Mutational analysis of a minibinder against a bacterial L,D-TPase catalytic domain-containing protein

The target is an L,D-TPase catalytic domain-containing protein from bacteria, represented by this sequence: MPTRRSVPPLLAGAILLAAQALPAGPALARELVEAPLPYRPGTIVIRTGERRLYFVQAPGLAIRYSVAVGKAGKQWRGVKYVEELQVDPAWSPPASVKRDMPSLPDVIPGGSPRNPMGARVIGLGPGGEYAIHGTNRPGTIGSAASYGCFRMHNHDVVDLYARVRLGTPVIVMP

The starting design is a 66-residue minibinder: DFDEIYLEVLKHRDVKSPEAAAEQFEIYKKIMRKNGASKDDIKFLREIVEHVYREANGKKILRLKD

Modelled complex:
């Protein structure tokens, strides 16, 4: 007599968080992703071709953020380290920006709606010319729009800022 | 491109001496140059090798030459 086969219980929705890469959506910019990456926890990895920033939280696990990256001709790659951290920074336009827009004031206060740095600056070194920062133009997130800095939604850069420290490695690659 | 080389260097977390780091850099630099690498490709290799050394050695700074 063949034994009665019991039907196994329904595989109730294993919700595969297969985070298929939609275009950088504004609704929830931060995502926890499985990432079997060779980077140490506490490392920032920026993929400029993806317009994404990854903070490695643990082996194989990262927080993914959307970023604006440098426009054509302003993208770069390299290894940098966090050398400066500012909350609600004042902004002084660089000479190249002042040349293009000479009516800009020498300093725009922190918290001003005219301040392009937004809520935080994470300054990168060596060199001092690049940063990860917030924005007053959130519509540019996910695009190639900057002079080589990385813009984040203000709520995302506040979250990232709480995770980084001076000396945090930043690997920028296409 | 040379992404597989950069990722392979990043996997090797046990590079403890400046001499070992320099040797690794020279080996991959030679391979990459033979395969048409630009100056920027070699600069990025150097930065990755220096980074791995720094992480493995208590943040000690290594400076290699392209």
């Amino acid at each position: 007599m063949p034994t009665r086969r019991s039907v196994p219980p329904l595989l109730a929705g294993a919700i595969l968080l297969a985070a298929q890469a939609l275009p950088a959506g504004p609704a929830l910019a931060r995502e926890l992703v499985e990432a079997p990456l060779p980077y140490r926890p506490g490392t920032i990895v920026i993929r400029t071709g993806e317009r994404r920033l990854y903070f490695v939280q643990a082996p194989g696990l990262a927080i993914r953020y959307s970023v604006a990256v440098g426009k054509a001709g302003k993208q770069w790659r390299g290894v940098k380290y966090v050398e400066e951290l500012q909350v609600d920074p004042a902004w002084s336009p660089p000479a190249s920006v002042k040349r293009d827009m000479p009516s800009l004031p020498d300093v725009i206060p922190g918290g001003s709606p005219r301040n392009p740095m937004g809520a935080r600056v994470i300054g990168l070194g060596p060199g001092g010319e690049y940063a990860i920062h917030g924005t007053n133009r959130p519509g540019t997130i996910g695009s190639a729009a900057s002079y080589g800095c990385f813009r984040m939604h203000n709520h995302d850069v506040v979250d990232l800022y709480a995770r980084v420290r001076l000396g945090t490695p930043v690997i920028v690659m296409p | 491109d040379f992404d597989e080389i950069y990722l392979e260097v990043l996997k090797h977390r046990d590079v403890k001496s400046p001499e070992a780091a320099a040797e690794q850099f020279e080996i991959y630099k030679k391979i990459m140059r033979k395969n048409g690498a630009s100056k920027d490709d070699i600069k990025f290799l150097r930065e990755i090798v220096e980074h791995v050394y720094r992480e493995a050695n208590g943040k000690k700074i290594l400076r290699l030459k392209d």

All structures and effects on binding described here are computed rather than measured, and each outcome reflects how a structure prediction model judges the interface.

The first candidate carries Y6E/H51D. In the starting design, Y6 of helix 1 only grazes target R77, while H51 of helix 3 rests against target V79 and P169 and hydrogen bonds to Y81. The pair is predicted to diminish binding sharply, and the starting design remains the current lead. The mutant cannot be placed reliably on the target. A short, charged aspartate is probably a poor substitute for a ring on this largely nonpolar patch, although Y6E may share the blame.

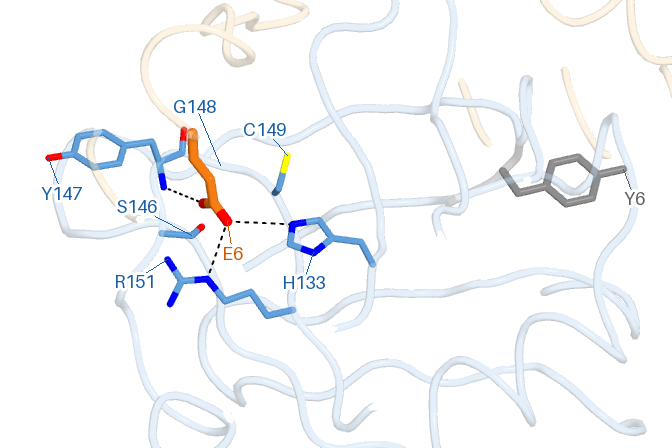
Y6E, with the earlier binder overlaid on the new pose, the old side chain in gray, the new one in orange and target residues, including H133, Y147 and C149, in blue. In every panel, a dashed line is a polar contact in that particular model; only those that persist from model to model count as bonds in the text.

D40H/R54M alters helix 3, where D40 forms a salt bridge with target R77 and R54 lies against target Y81. The calculation strongly disfavors this candidate. No dependable binding geometry emerges. Losing the charge pair and changing the side chain beside the tyrosine could each be costly, but their effects cannot be separated.

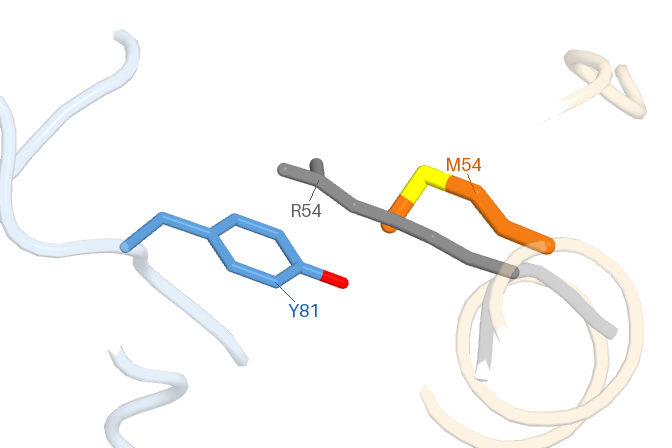
The R54M mutation beside target Y81.

Q24L replaces a glutamine in helix 2 that has no persistent contact with the target. This candidate is predicted to bind far more tightly and becomes the current lead. The leucine makes no lasting contact either, but binder F44 now also reaches target I171. The benefit therefore seems indirect: leucine is hydrophobic and favors helices, so it may steady the fold that presents the binding residues.

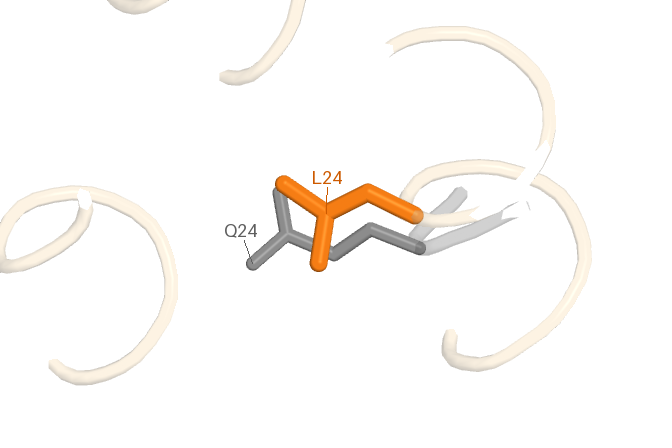
The Q24L mutation, with no target residue near enough to be drawn.

The next candidate adds K11T/E47Y to this lead. K11 in helix 1 leans on target P38, and E47 in helix 3 both touches target V79 and hydrogen bonds to its backbone. The double mutant underperforms badly in silico. Its position on the target is uncertain. A bulky tyrosine may be unable to reproduce the backbone hydrogen bond, and the branched threonine may weaken helix 1, but neither mutation is tested alone.

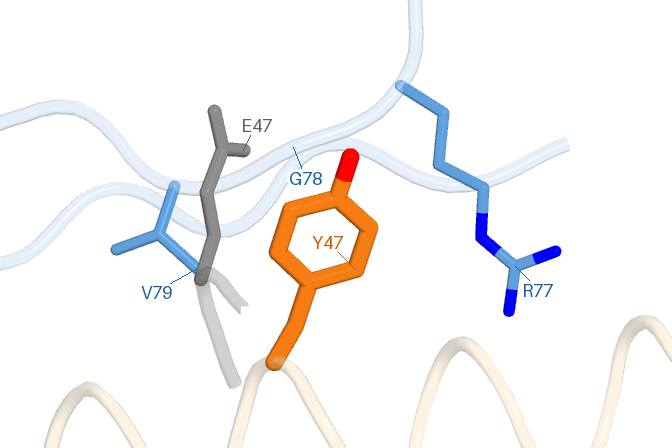
E47Y with target R77, G78 and V79.

K11E, on its own, reverses the charge of the binder lysine that lies against target P38. It is predicted to diminish binding and is set aside. The glutamate still touches P38, so the contacts do not explain the loss. One possibility is repulsion within the binder, where the acidic E8 and D14 are close in sequence.

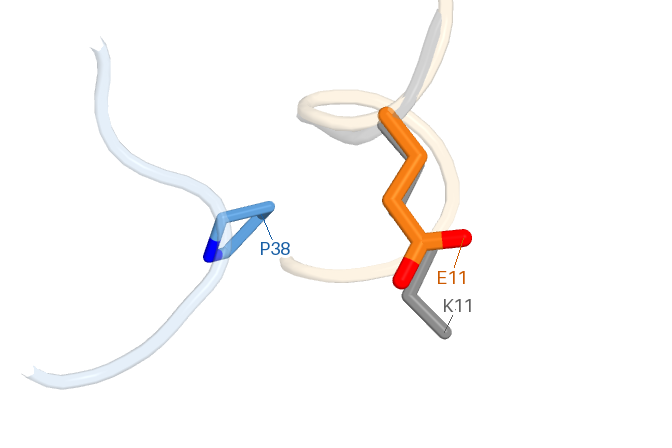
The K11E mutation next to target P38.

R13Q falls in the loop after helix 1. In the current lead, R13 hydrogen bonds to the backbone of target P38 and lies against target R40, bringing like charges together. Predicted binding is essentially unchanged, and the lead keeps its arginine. The glutamine loses the hydrogen bond and only brushes R40. Relief from repulsion may offset the lost contacts, or those contacts may simply be worth little.

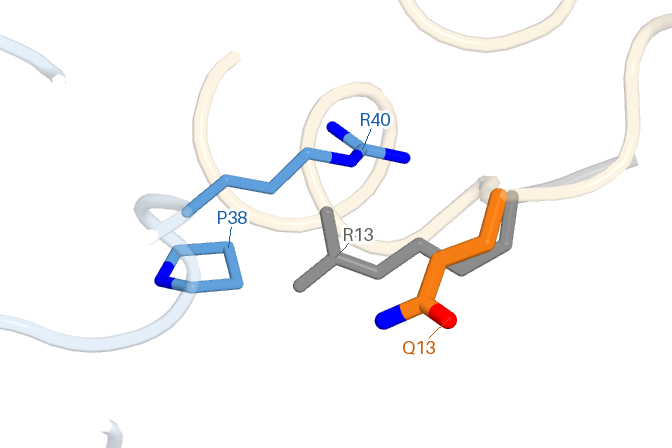
R13Q with target P38 and R40.

F44N changes a phenylalanine in helix 3 whose ring sits among target R77, G78, I171 and M173. The candidate is predicted to bind much more weakly. The model no longer settles on a trustworthy complex. Because this is a single mutation, the loss belongs to position 44, where a small, polar asparagine presumably cannot cover the nonpolar surface that the ring buries.

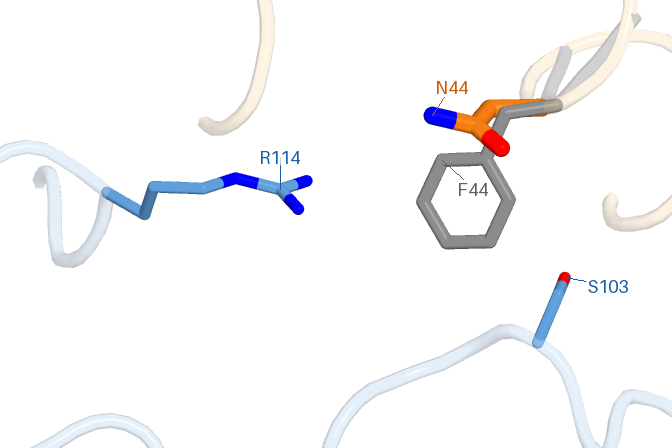
F44N, with the earlier binder overlaid on the new pose and target S103 and R114 drawn.

E55F puts an aromatic ring in place of the helix 3 glutamate that rests against target R40. The mutation is disfavored by the calculation. The phenylalanine still lies against R40, which suggests that contact alone is not enough here and that a negative charge better suits the arginine.

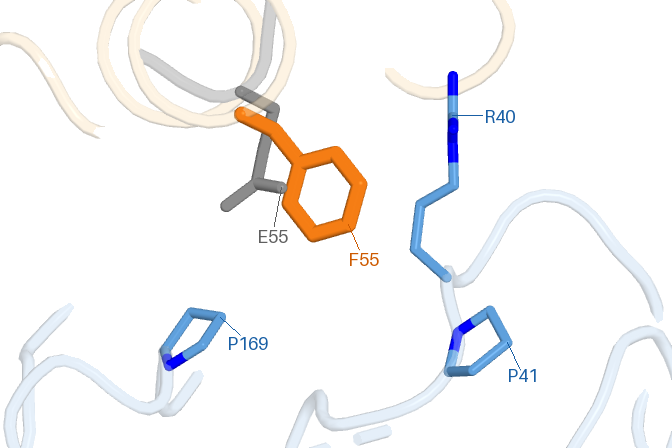
E55F with target R40, P41 and P169.

R13D returns to the binder arginine that hydrogen bonds to the backbone of target P38 and sits against target R40, this time reversing its charge. The candidate underperforms the current lead in silico. The aspartate makes only glancing contact with R40 and forms no salt bridge, perhaps because it is too short. Glutamine gives up the same interactions without penalty, so the contacts alone do not account for the difference.

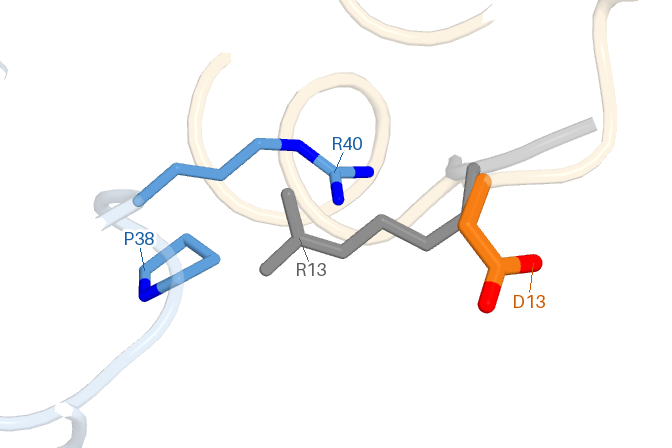
R13D with target P38 and R40.

E47Y/H51E changes two residues a turn apart on helix 3. In the current lead, E47 touches target V79 and hydrogen bonds to its backbone, while H51 rests on target V79 and P169. The pair is predicted to diminish binding severely. The modelled complex is too uncertain to show what the new side chains touch. Tyrosine may forfeit the backbone hydrogen bond, and glutamate, like aspartate before it, may be ill suited to the nonpolar valine and proline, but neither mutation can be singled out.

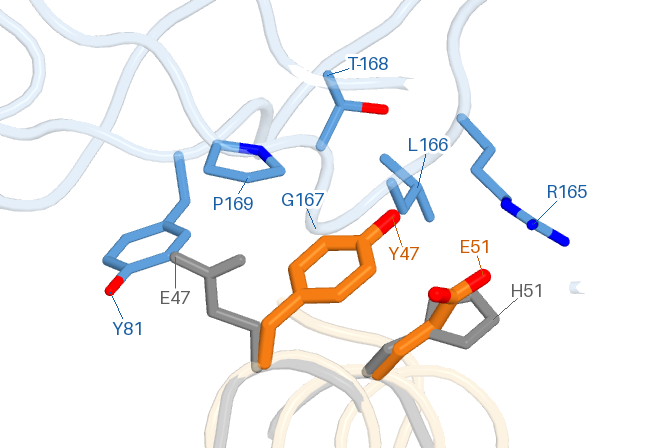
E47Y/H51E, with the earlier binder overlaid on the new pose and target residues including Y81, R165 and P169 drawn.

R13P/D40E combines another replacement of binder R13, the neighbor of target P38 and R40, with a longer acid at the salt bridge to target R77. A large drop in binding is predicted. The proline has no sustained contact with the target, and E40 meets R77 through a backbone hydrogen bond instead of a salt bridge. Proline may distort the loop, and the longer side chain may misplace its charge; either or both could be responsible.

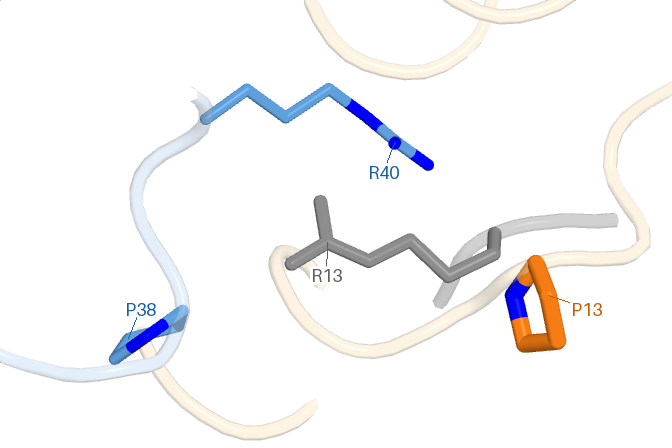
R13P with target P38 and R40.

D40W exchanges the binder aspartate paired with target R77 for a large, neutral side chain. This candidate is predicted to bind more weakly than the current lead. The tryptophan only skims R77. Aromatic rings can stack on arginine, but this one apparently offers too little to replace the salt bridge.

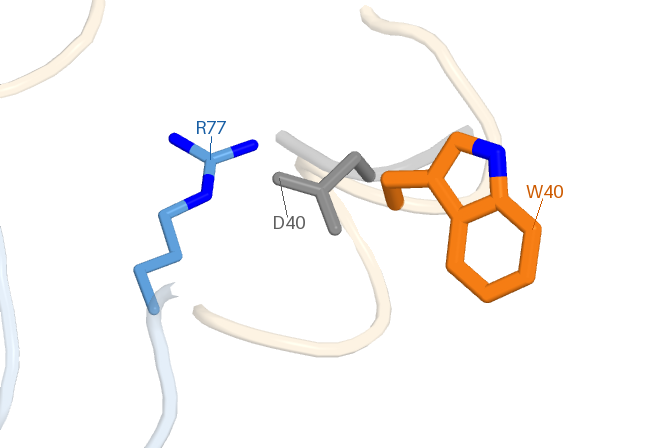
The D40W mutation beside target R77.

D40P/D41L replaces adjacent aspartates in helix 3, each of which forms a salt bridge with target R77. The pair is heavily disfavored by the calculation. No well-defined placement of the binder is found. The likely cause is that R77 loses its acidic partners, though proline may also alter the beginning of the helix.

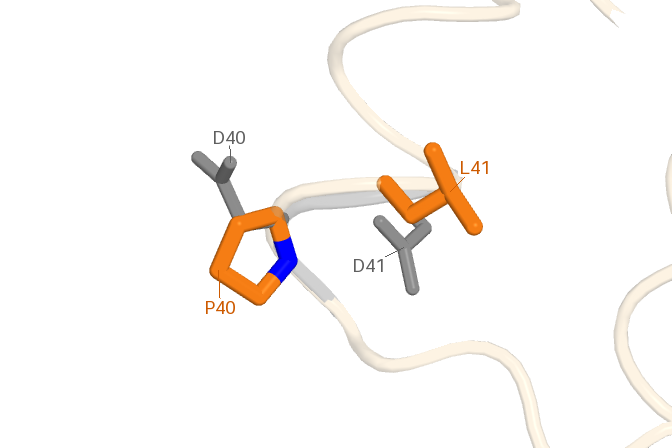
D40P/D41L, with the earlier binder overlaid on the new pose and no target residue close enough to be shown.

A20E introduces a charge in helix 2, at an alanine with no stable contact to the target. The candidate performs about as well as the current lead in silico and is not carried forward. The glutamate likewise finds no regular partner on the target, consistent with a tolerant position outside the interface.

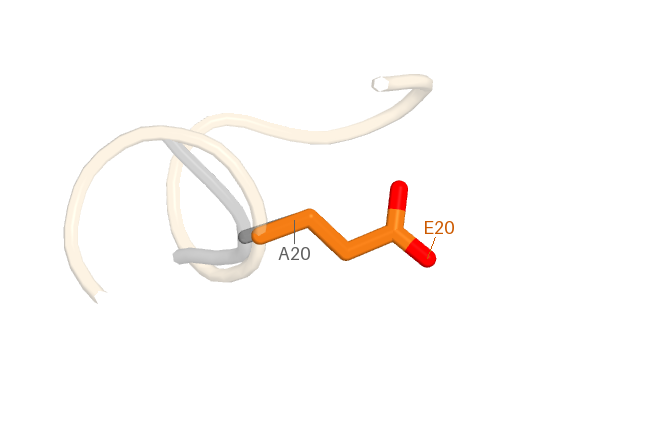
The A20E mutation, with no target residue within drawing range.

D3E lengthens an acidic side chain in helix 1 that only just reaches target R47 and M173. It is predicted to boost binding, and it joins Q24L in the current lead. The glutamate forms a salt bridge with R47 and settles against M173. Its extra methylene group probably supplies both the reach for the charge pair and some nonpolar surface for the methionine.

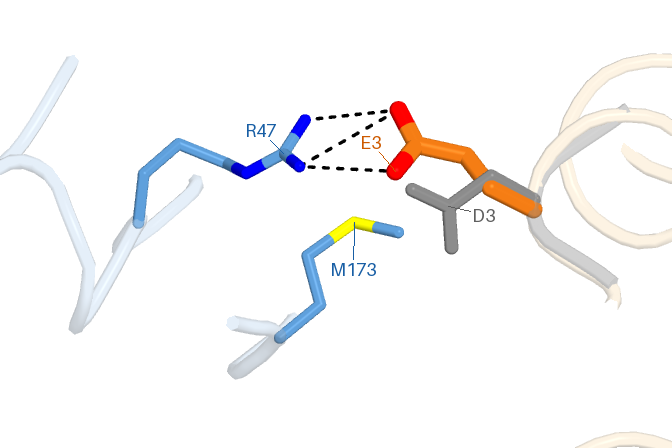
D3E with target R47 and M173.

F44E places an acid at the binder phenylalanine that, in this lead, covers target R77, G78 and M173. The candidate underperforms by a wide margin in silico. Its binding geometry is too uncertain to assign contacts. As with asparagine, the likely problem is the loss of a large hydrophobic group, which any attraction to R77 fails to make up for.

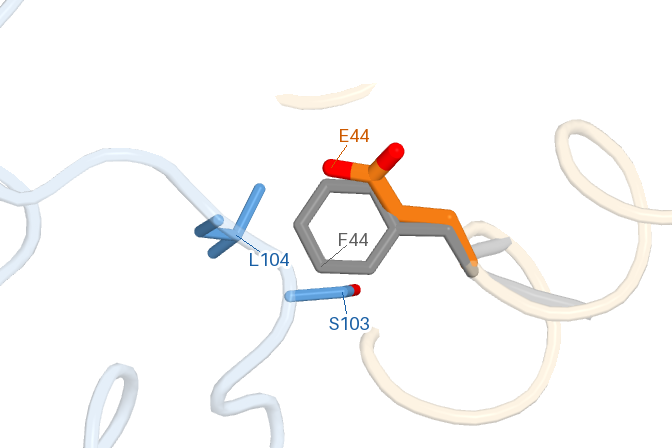
F44E, with the earlier binder overlaid on the new pose and target S103 and L104 drawn.

I27K/K59G changes an isoleucine in helix 2 and a lysine in the loop after helix 3, neither of which consistently touches the target. The calculation favors this candidate, and it becomes the current lead. The new residues also lack lasting target contacts, so the interface offers no direct explanation. Lysine may suit a partly exposed helical site, or glycine may ease a turn, but the gain can be credited only to the pair.

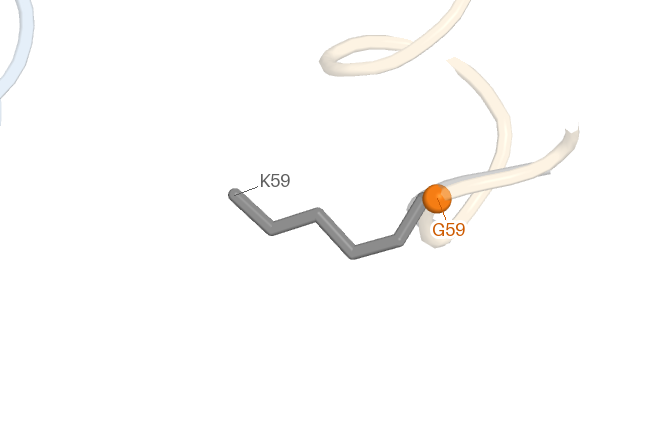
The K59G mutation, with no target residue near enough to appear.

The best design overall is thus D3E/Q24L/I27K/K59G, which has a confidently modelled interface and is predicted to bind far more tightly than the starting design. Its sequence is: DFEEIYLEVLKHRDVKSPEAAAELFEKYKKIMRKNGASKDDIKFLREIVEHVYREANGGKILRLKD

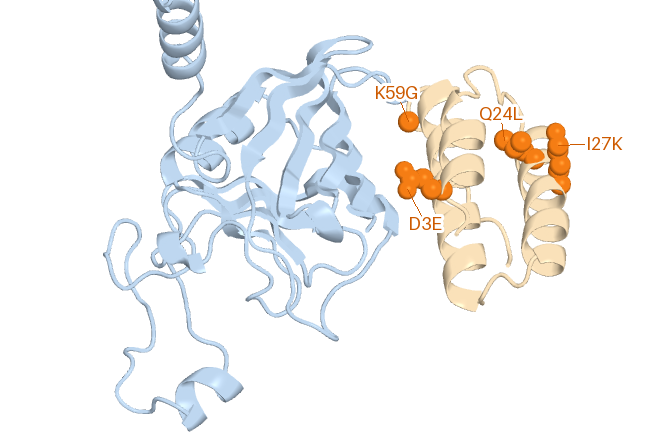
The whole final complex, with the target in pale blue, the binder in pale orange and the side chains that differ from the start as orange spheres.

Taken together, the predictions favor a binder that lays helix 3 against the target's strands and surrounds a nonpolar contact with acids facing the target's arginines. Binder position 44 appears to need a large hydrophobic side chain, here phenylalanine, over target R77, G78 and M173. Further along the helix, E47 hydrogen bonds to the backbone of target V79, I48 rests on that valine, H51 meets target V79, P169 and Y81, and R54 lies against the same tyrosine. Keeping E47 and H51 looks prudent, although the evidence comes only from double mutants. Among the acids, the calculation prefers aspartates at 40 and 41 for target R77 (the latter changed only in a pair), glutamate at 3 for target R47, and glutamate at 55, which forms a salt bridge with target R40 in the final model.

In helix 1, L7 and L10 cover the target loop at P38 and Y39, though neither is varied, and lysine is preferred to glutamate at 11. Binder position 13 accepts arginine or glutamine. Away from the interface, the predictions favor leucine at 24 and the combination of K27 and G59, possibly through effects on the fold. They argue against small polar or charged residues at 44, aspartate at 13, and aromatic rings in place of the acids at 40 and 55.